The surface this nanobody covers is a patchwork of helices, strands and loops, where aromatic and aliphatic side chains lie among exposed backbone groups and a few charges. It belongs to ATP synthase mitochondrial F1 complex assembly factor 1 from Euplotes crassus.

Target sequence: MFLTKRAYKATCLPCRQFSFNYPCPRNLREIMKMSLIEIESPETVKTIWSTYHKERKNTICHVFSATQYQQFHQNLTYAPIFLYPMKKPGGHYNLVSQAQNKSILFTTLEEYRQNPGSASPYLILTMYNELLISKGLGLMRGDIFGNFQGDEATKLMHMCIDSYMNESMYQYAKRFNHEPDRFNIEGYTEMALAKQV

Starting nanobody: QVQLVESGGGLVQPGGRLRLSCAASGFFSRFLLVQWYRQSPGTERELVAAIIIPLGEIDYGDSVKGRFTISRDNAKTTVYLEMNSLKPEDTATYYCSASLLWQQYWGRGTQVTVSS

The two are predicted to dock like this:
């Protein structure tokens, strides 16, 4: 048994990183029995991680190589906020992200604009670096909140990864954070929506 | 670590103008949202103006539209609230707020009094 029963409990003490009434991200050892994982091959660990989250409601996941994880983390640290236009019937809506430490929180721009202190998260991505040295793996878990749909959450996670790993996309993220006066919102939105099905 | 300091309040006659300043201990470009609020004794705080920094999108409370303007300086260290055509009902303590990582930072406020 590589996983703990407590992996899905969403309650914890309020965290300084999040608004009130939202749970802290789980530590990796609250999800996995680390002593058992440490003896397994990297390929087996990837399979365990992927299978576990595929079988659970309201969770998604991703696995990075060590090189990919370091690039993603470095780029995210330099550009910790970004915008994600998402298709919907009749148009689109915007999700905004904020990264701190090893977590990325997503909420709608509308909710954030109206009440930033109490905006509800739609997705929280949590990154784990405990296996970087020993297994060459960075792990990511996404927790889905409210009525946000799993296929939208998976799309959002991949858009986020692409935004920080794809050089042309990362130029938009860098400008958003450091040269906001030069950010082309209309051009970015058109391009981002065109890449979606 | 983040400190916000408002200034520029004072006593002014009806129809007058004031410019409030909010100075940050860093650049405002590190925040997603900057807002001005106001509060009179015995009332709840009211949103006056907001700017979403990377988008340049600005919103105003209904009672101040057309009279107040939010802006930033070129150095991006100061956010302003230009208040024109002031009325007695604009009398309040005005607060600057900046938000990042679902955390909201507040200044101590500056008093504006509109009276003949």
């Amino acid at each position: 048994m590589f996983l703990t029963k407590r992996a899905y409990k969403a309650t914890c003490l309020p965290c300084r990183q999040f608004s009130f009434n939202y749970p802290c991200p789980r530590n990796l050892r609250e999800i996995m029995k680390m002593s058992l994982i440490e003896i397994e091959s990297p390929e087996t660990v990837k399979t365990i991680w992927s299978t576990y989250h595929k079988e659970r409601k309201n969770t998604i996941c991703h696995v990075f190589s060590a090189t990919q994880y370091q690039q993603f983390h470095q780029n995210l640290t330099y550009a910790p906020i970004f915008l994600y236009p998402m298709k919907k019937p009749g148009g689109h809506y915007n999700l905004v992200s904020q990264a701190q430490n090893k977590s990325i929180l997503f909420t709608t721009l509308e909710e954030y604009r109206q009440n930033p202190g109490s905006a509800s998260p739609y997705l929280i991505l949590t990154m784990y670096n405990e296996l970087l040295i020993s297994k060459g793996l960075g792990l990511m878990r996404g927790d889905i909140f409210g009525n946000f749909q799993g296929d939208e959450a998976t799309k959002l996670m991949h858009m986020c990864i692409d935004s920080y790993m794809n050089e042309s996309m990362y130029q938009y993220a860098k400008r958003f954070n450091h040269e906001p006066d030069r950010f082309n919102i209309e051009g970015y939105t058109e391009m981002a929506l065109a890449k979606q099905v | 670590q983040v400190q916000l300091v408002e200034s520029g309040g004072g006593l002014v006659q009806p129809g007058g103008r004031l410019r409030l300043s909010c100075a940050a201990s860093g650049f405002f470009s590190r925040f997603l949202l900057v807002q001005w609020y106001r509060q009179s004794p015995g009332t709840e705080r009211e949103l006056v103006a907001a700017i979403i920094i990377p988008l340049g999108e600005i919103d105003y409370g209904d009672s101040v539209k057309g009279r107040f303007t939010i802006s930033r300086d070129n150095a991006k260290t100061t956010v302003y609230l230009e208040m024109n055509s002031l009325k007695p009902e604009d009398t309040a303590t005005y607060y600057c707020s900046a938000s990042l990582l679902w955390q909201q930072y507040w200044g101590r406020g500056t008093q504006v009094t509109v009276s003949s």

Residues are numbered sequentially along each chain, not by an antibody scheme. All structures and binding outcomes here are computational estimates, and none has been measured. Each candidate carries one mutation and is compared with the reference, the best design so far, which at first is the starting nanobody.

## Candidate 1: L55R

Leu55, in the binder's CDR2 loop, rests against the target's Ile185. What happens when L55R puts a long, positively charged side chain there?

The mutation is predicted to be harmful, and the reference stays. The complex cannot be modelled reliably, so the new contacts are unknown. A charge is probably a poor partner for hydrophobic Ile185.

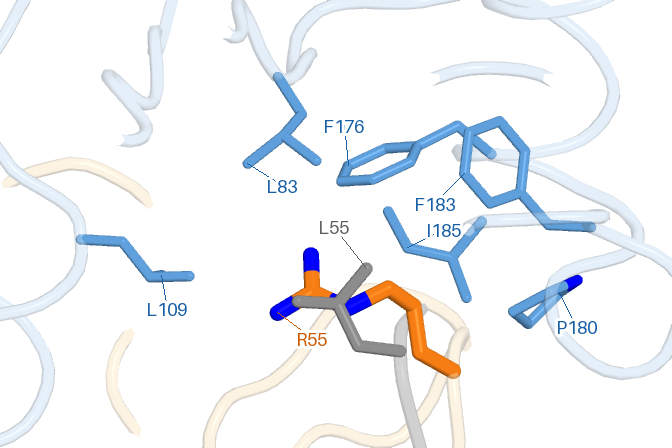
L55R laid onto the reference pose, with the old side chain gray, the new one orange and target residues, including Leu109, Phe176 and Ile185, blue. Here and below, any dashes link polar atoms that lie close in one sampled model; the text follows the consensus of the predictions, so the two can differ.

## Candidate 2: L33K

In CDR1, the binder's Leu33 touches the rings of target Tyr112 and Pro116. How does L33K fare?

This candidate is expected to be a weaker binder and is dropped. No dependable placement emerges for it, but lysine's charged tip may have to shed water beside these rings without finding an opposite charge.

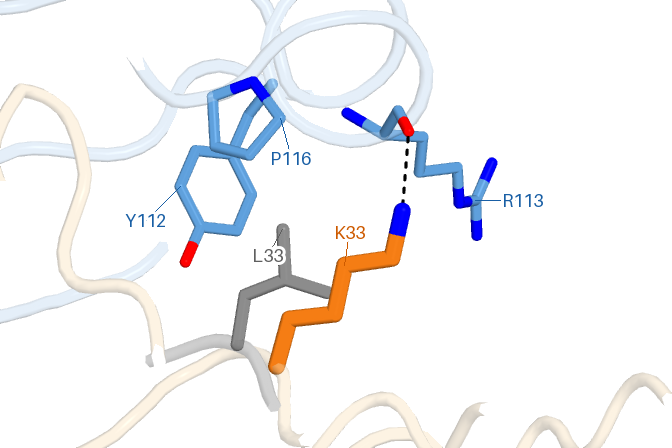
L33K beside target Tyr112, Arg113 and Pro116.

## Candidate 3: L32E

The binder's neighboring Leu32 also leans on target Tyr112. What does a negative charge, introduced by L32E, do here?

The predicted effect is negative, so leucine stays. Again the binding geometry is too uncertain to read. Replacing a hydrocarbon contact with a carboxylate that prefers water is a plausible cost.

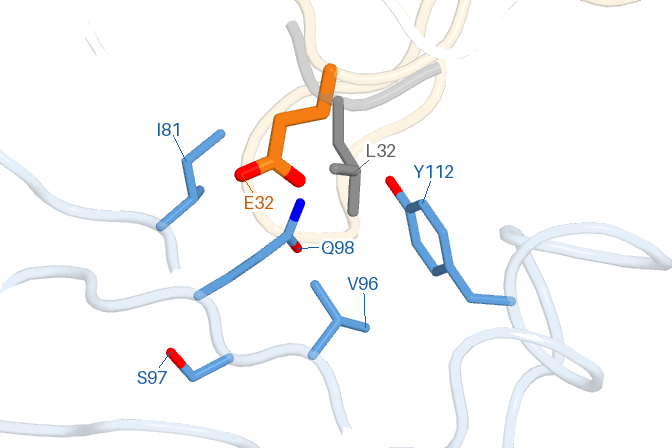
L32E laid onto the reference pose, near target Ile81, Val96, Gln98 and Tyr112.

## Candidate 4: P54V

Pro54 in CDR2 sits against target Phe176 and Pro180. What follows when P54V exchanges its ring for a small branched side chain?

The mutation is predicted to be tolerated, with no advantage that would change the reference. Val54 keeps the Phe176 contact and meets target Phe183 in place of Pro180. Binder Ile53 also leaves Pro180, while binder Leu100 gains a backbone hydrogen bond to target Gln98. These trades seem to balance.

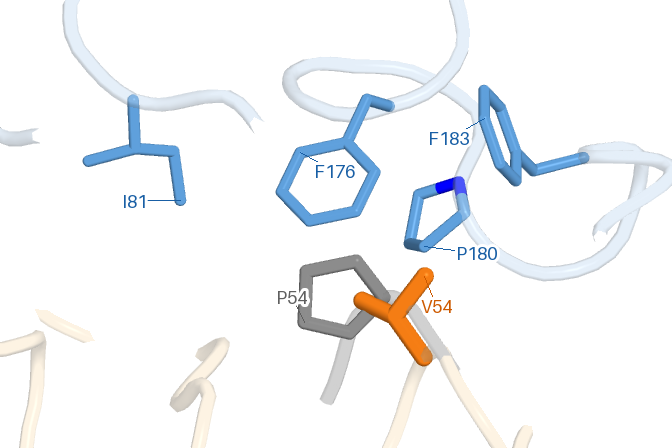
P54V among target Ile81, Phe176, Pro180 and Phe183.

## Candidate 5: E57P

Glu57 in CDR2 forms a salt bridge with target Arg113. How does the complex respond when E57P removes the charge?

Predicted binding is about the same, and the reference is kept. Pro57 makes no lasting target contact, and binder Ile58 takes over from Ile52 in touching Arg113. The salt bridge may be worth little overall, as is common when water competes for both charges.

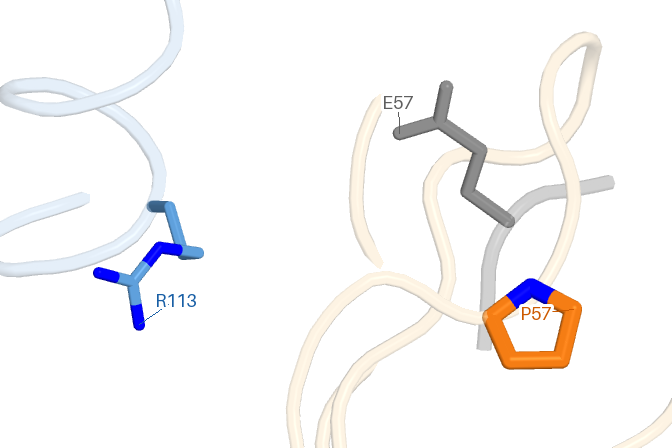
E57P next to target Arg113.

## Candidate 6: L100F

Leu100 in CDR3 only grazes target Ile81, Gln98 and Tyr112. Does the larger ring of L100F make a difference?

It is predicted to be harmless but no real help, and is not carried forward. Phe100 settles against target Pro80 and Ile81, contacts that apparently offer no more than leucine already provides.

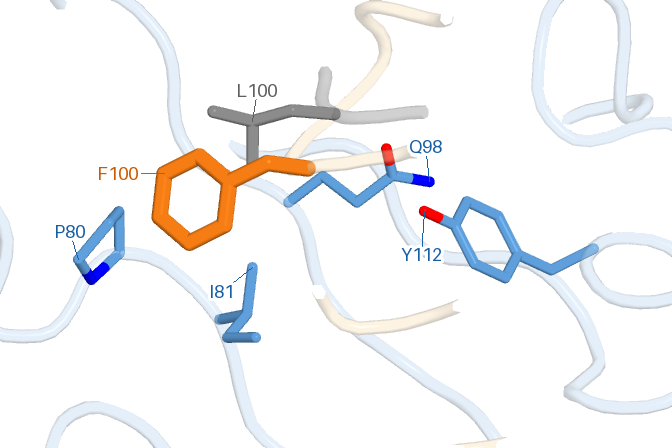
L100F with target Pro80, Ile81, Gln98 and Tyr112.

## Candidate 7: S29N

Ser29 in CDR1 lightly brushes target Pro180. What comes of lengthening this polar side chain with S29N?

The predicted effect is neutral, leaving the reference unchanged. Asn29 makes fuller contact with Pro180, but an amide against a proline ring probably buries too little nonpolar surface to matter.

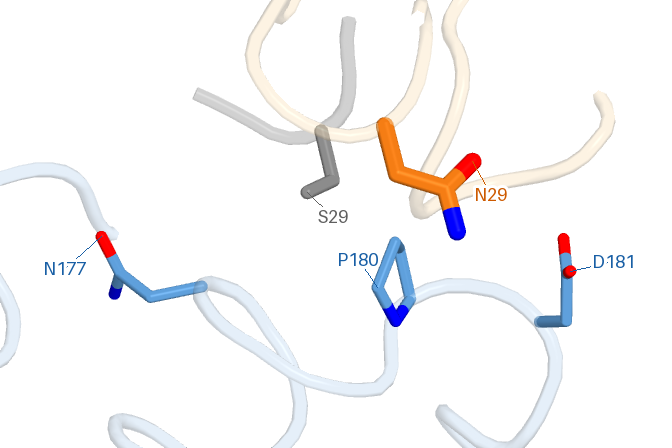
S29N near target Asn177, Pro180 and Asp181.

## Candidate 8: S99G

Ser99 in CDR3 makes a backbone hydrogen bond to target Tyr112 and touches Pro116. What happens when S99G removes its side chain?

The mutation is predicted to stabilize the complex, and this candidate becomes the reference. Gly99 has only a faint contact with Tyr112, while binder Trp102 gains one with target Ser118. The local losses do not explain the result, though glycine's flexibility may let the loop settle more comfortably.

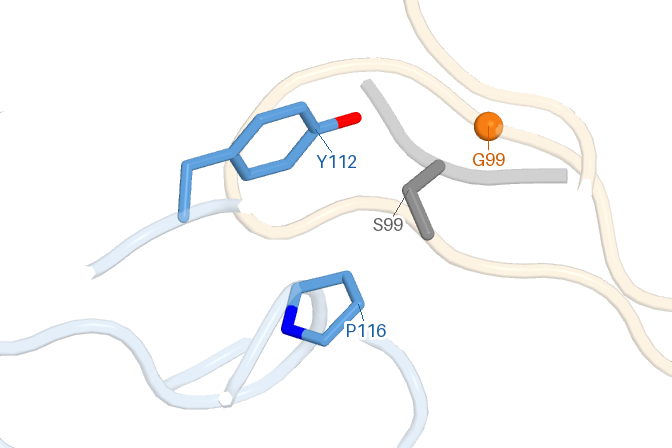
S99G beside target Tyr112 and Pro116.

## Candidate 9: L55F

Binder Leu55 still rests on target Ile185. How does L55F, which adds bulk while staying hydrophobic, compare?

The candidate is expected to be a weaker binder and is set aside. Phe55 reaches target Leu83 and Leu109 as well as Ile185, but binder Ile53 loses target Pro180 and binder Trp102 loses target Ser118. The ring may make room for itself by shifting the rest of the binder.

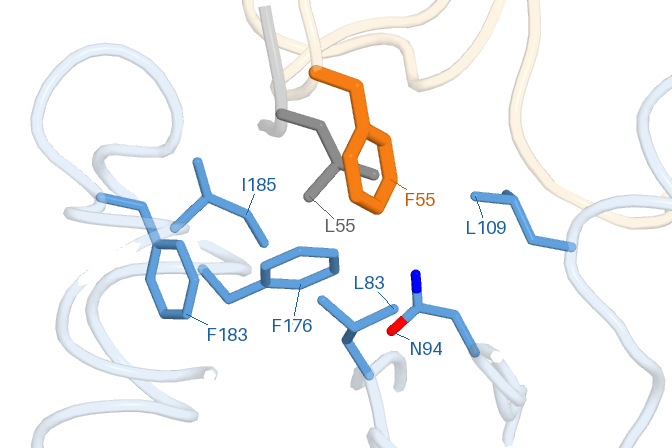
L55F among target Leu83, Leu109, Phe176, Phe183 and Ile185.

## Candidate 10: L33G

Binder Leu33 lies against target Tyr112 and Pro116. What is the effect of removing that side chain altogether with L33G?

This candidate is expected to be a much stronger binder, and the reference now carries both S99G and L33G. Gly33 forms a backbone hydrogen bond to Tyr112. Other contacts appear across the interface: binder Gln35 with target Pro116, binder Leu55 with target Leu109, and binder Leu100 with target Gln98. The leucine probably acted as a spacer, touching the target while holding its neighbors away.

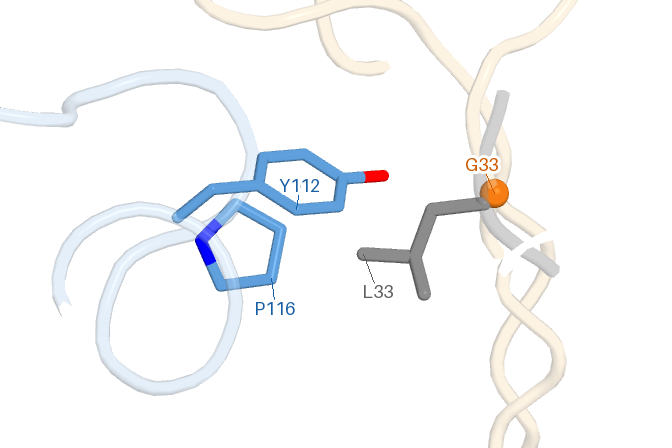
L33G beside target Tyr112 and Pro116.

## Candidate 11: L100N

Binder Leu100 now sits against target Ile81 and Gln98. What changes when L100N makes it polar at a similar size?

The mutation is predicted to be tolerated, without displacing the reference. Asn100 keeps both contacts and makes a main-chain hydrogen bond with target Gly117, while binder Leu101 loses its own. Binder Gly99 gains a backbone bond to target Tyr112, and binder Trp102 trades target Phe106 and Thr107 for Tyr22. The loop seems to rearrange at little net cost.

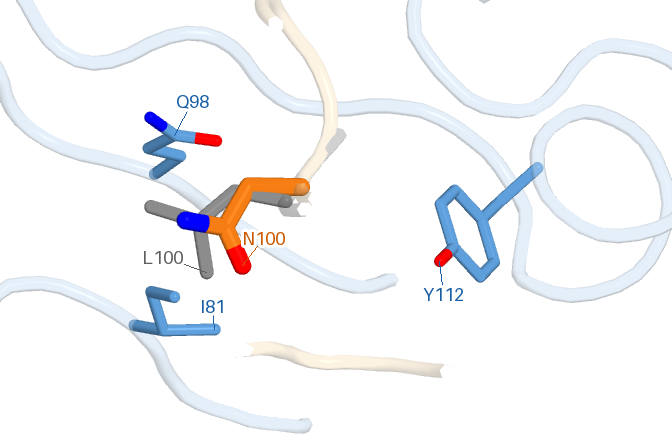
L100N with target Ile81, Gln98 and Tyr112.

## Candidate 12: Y105E

The binder's Tyr105, in CDR3, has no persistent contact with the target. Does the charge added by Y105E matter?

Little changes in predicted binding, so the reference stands. Glu105 also stays clear of the target, which probably explains the indifference, although binder Trp102 loses touch with target Phe106.

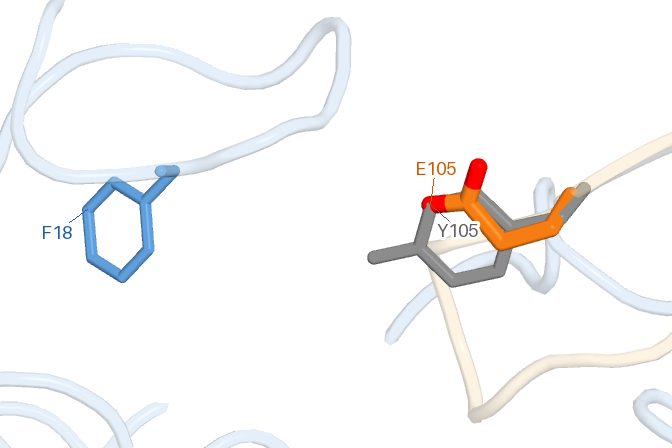
Y105E shown with target Phe18.

## Candidate 13: G99S

Binder Gly99 only skims target Tyr112. What does G99S do, returning the original serine now that binder position 33 is glycine?

The mutation is predicted to be advantageous and enters the reference. Ser99 hydrogen-bonds to Tyr112 and nestles against it and target Pro116. Main-chain hydrogen bonds form from binder Leu100 to target Gly117 and from binder Leu101 to target Ser118 and Ala119, while binder Gln104 loses its bond to Gly117.

The predictions thus prefer Gly99 alongside Leu33, but Ser99 alongside Gly33. Both positions face the same target rings, so removing the leucine may let serine fit without crowding.

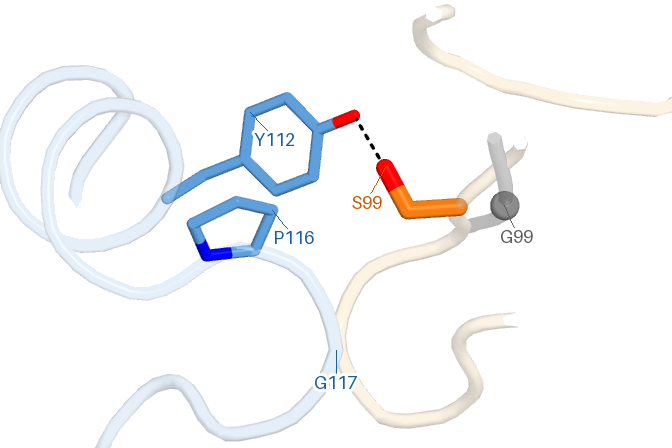
G99S near target Tyr112, Pro116 and Gly117.

## Candidate 14: L32I

Binder Leu32 now touches both Tyr112 and Phe176 of the target. How does L32I, which moves the side chain's branch nearer the backbone, turn out?

It is predicted to destabilize the complex and is not kept. Ile32 holds on to Tyr112 but meets target Ile81 instead of Phe176, and binder Trp102 loses target Phe20 and Ser118. Since glutamate also fares poorly here, the site appears to need leucine's shape as well as its hydrophobicity.

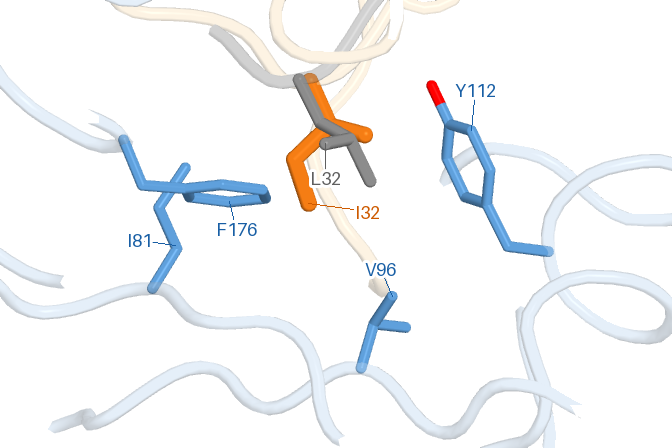
L32I among target Ile81, Val96, Tyr112 and Phe176.

## Candidate 15: G33V

Binder Gly33 hydrogen-bonds through its backbone to target Tyr112. What happens when G33V adds a compact hydrophobic side chain?

The predicted effect is strongly negative, and glycine stays. The model yields no trustworthy arrangement of the complex. With leucine and lysine also disfavored, the simplest inference is that a close approach to Tyr112 leaves no room for side chains this large.

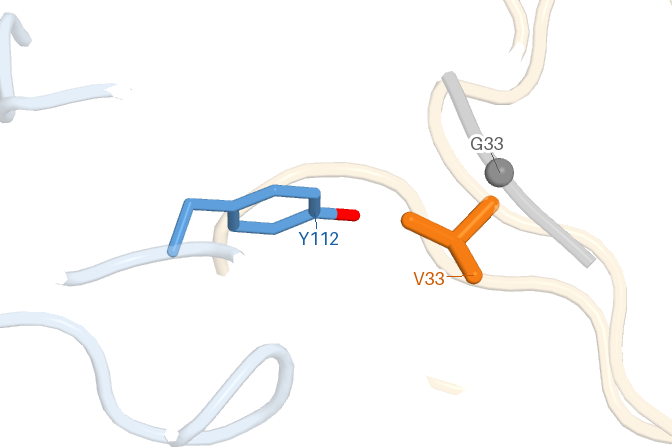
G33V next to target Tyr112.

## Candidate 16: L100Y

Binder Leu100 contacts target Ile81 and Gln98, and its backbone bonds to that of Gly117. What does the phenol ring of L100Y bring?

The mutation is predicted to be severely damaging, so the reference holds. Tyr100 retains Gln98 and Gly117 but leaves Ile81. Binder Ser29 loses target Pro180, and binder Trp102 gains target Tyr22 while losing a backbone hydrogen bond to Ser19.

Phenylalanine is tolerated here in the starting design, so the closer fit around Gly33 may leave less space for a ring, while still admitting the smaller asparagine. Tyrosine's hydroxyl could also be responsible, and these candidates do not separate the two explanations.

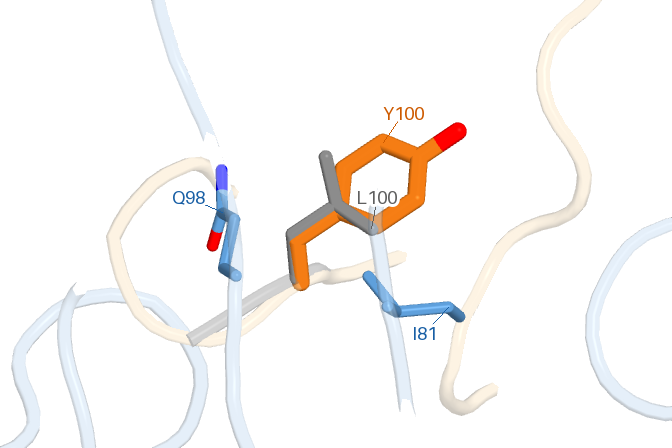
L100Y with target Ile81 and Gln98.

## Candidate 17: L55F

Binder Leu55 now touches target Leu109 as well as Ile185. How does L55F fare in this setting, with Gly33 and Ser99 in the binder?

Once more it is predicted to be harmful, and leucine is retained. Phe55 adds target Leu83 and keeps both existing contacts, so the contacts alone do not explain the result. A rigid ring may simply fit this hydrophobic patch less well.

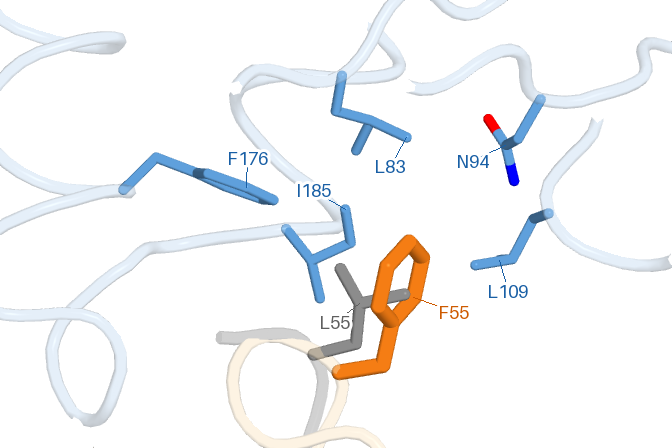
L55F among target Leu83, Asn94, Leu109, Phe176 and Ile185.

## What the predictions favor

The best design is candidate 13, which is expected to be a much stronger binder than the starting nanobody. Because position 99 returns to serine, L33G is the only difference between them.

Final nanobody: QVQLVESGGGLVQPGGRLRLSCAASGFFSRFLGVQWYRQSPGTERELVAAIIIPLGEIDYGDSVKGRFTISRDNAKTTVYLEMNSLKPEDTATYYCSASLLWQQYWGRGTQVTVSS

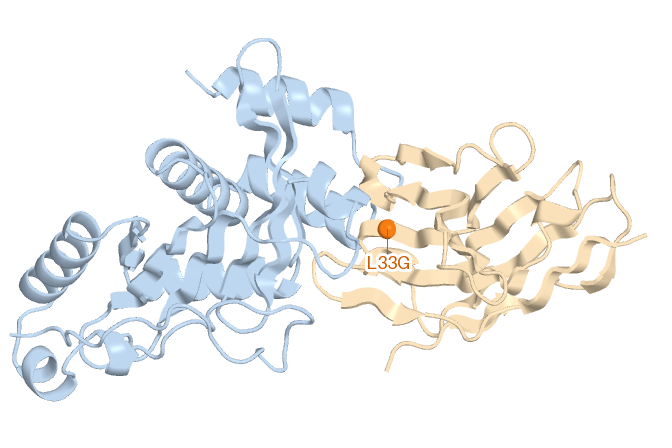
The whole final complex, with the target pale blue, the binder pale orange and the L33G site marked by orange spheres.

Above all, the predictions favor a close approach to target Tyr112 and Pro116. On the binder, that means glycine at 33, leucine at 32 and, once Gly33 is present, serine at 99. In CDR2 they favor leucine at 55, against target Leu109 and Ile185.

In the modelled complex, binder Leu100 and Leu101 pair their backbone with the target loop from Gly117 to Ala119. Binder Leu101 and Trp102 also make broad contacts around target Gln98 and Thr107, although neither is tested by mutation. Binder position 100 accepts leucine or the similarly sized asparagine, and the substitutions tried at 29, 54, 57 and 105 make little predicted difference.

The predictions argue against glutamate or isoleucine at binder position 32, bulk at 33, arginine or phenylalanine at 55, and tyrosine at 100. On this surface they reward room for the loops to sit close more than extra contacts from larger side chains, and a preference at one position can reverse once a neighbor changes.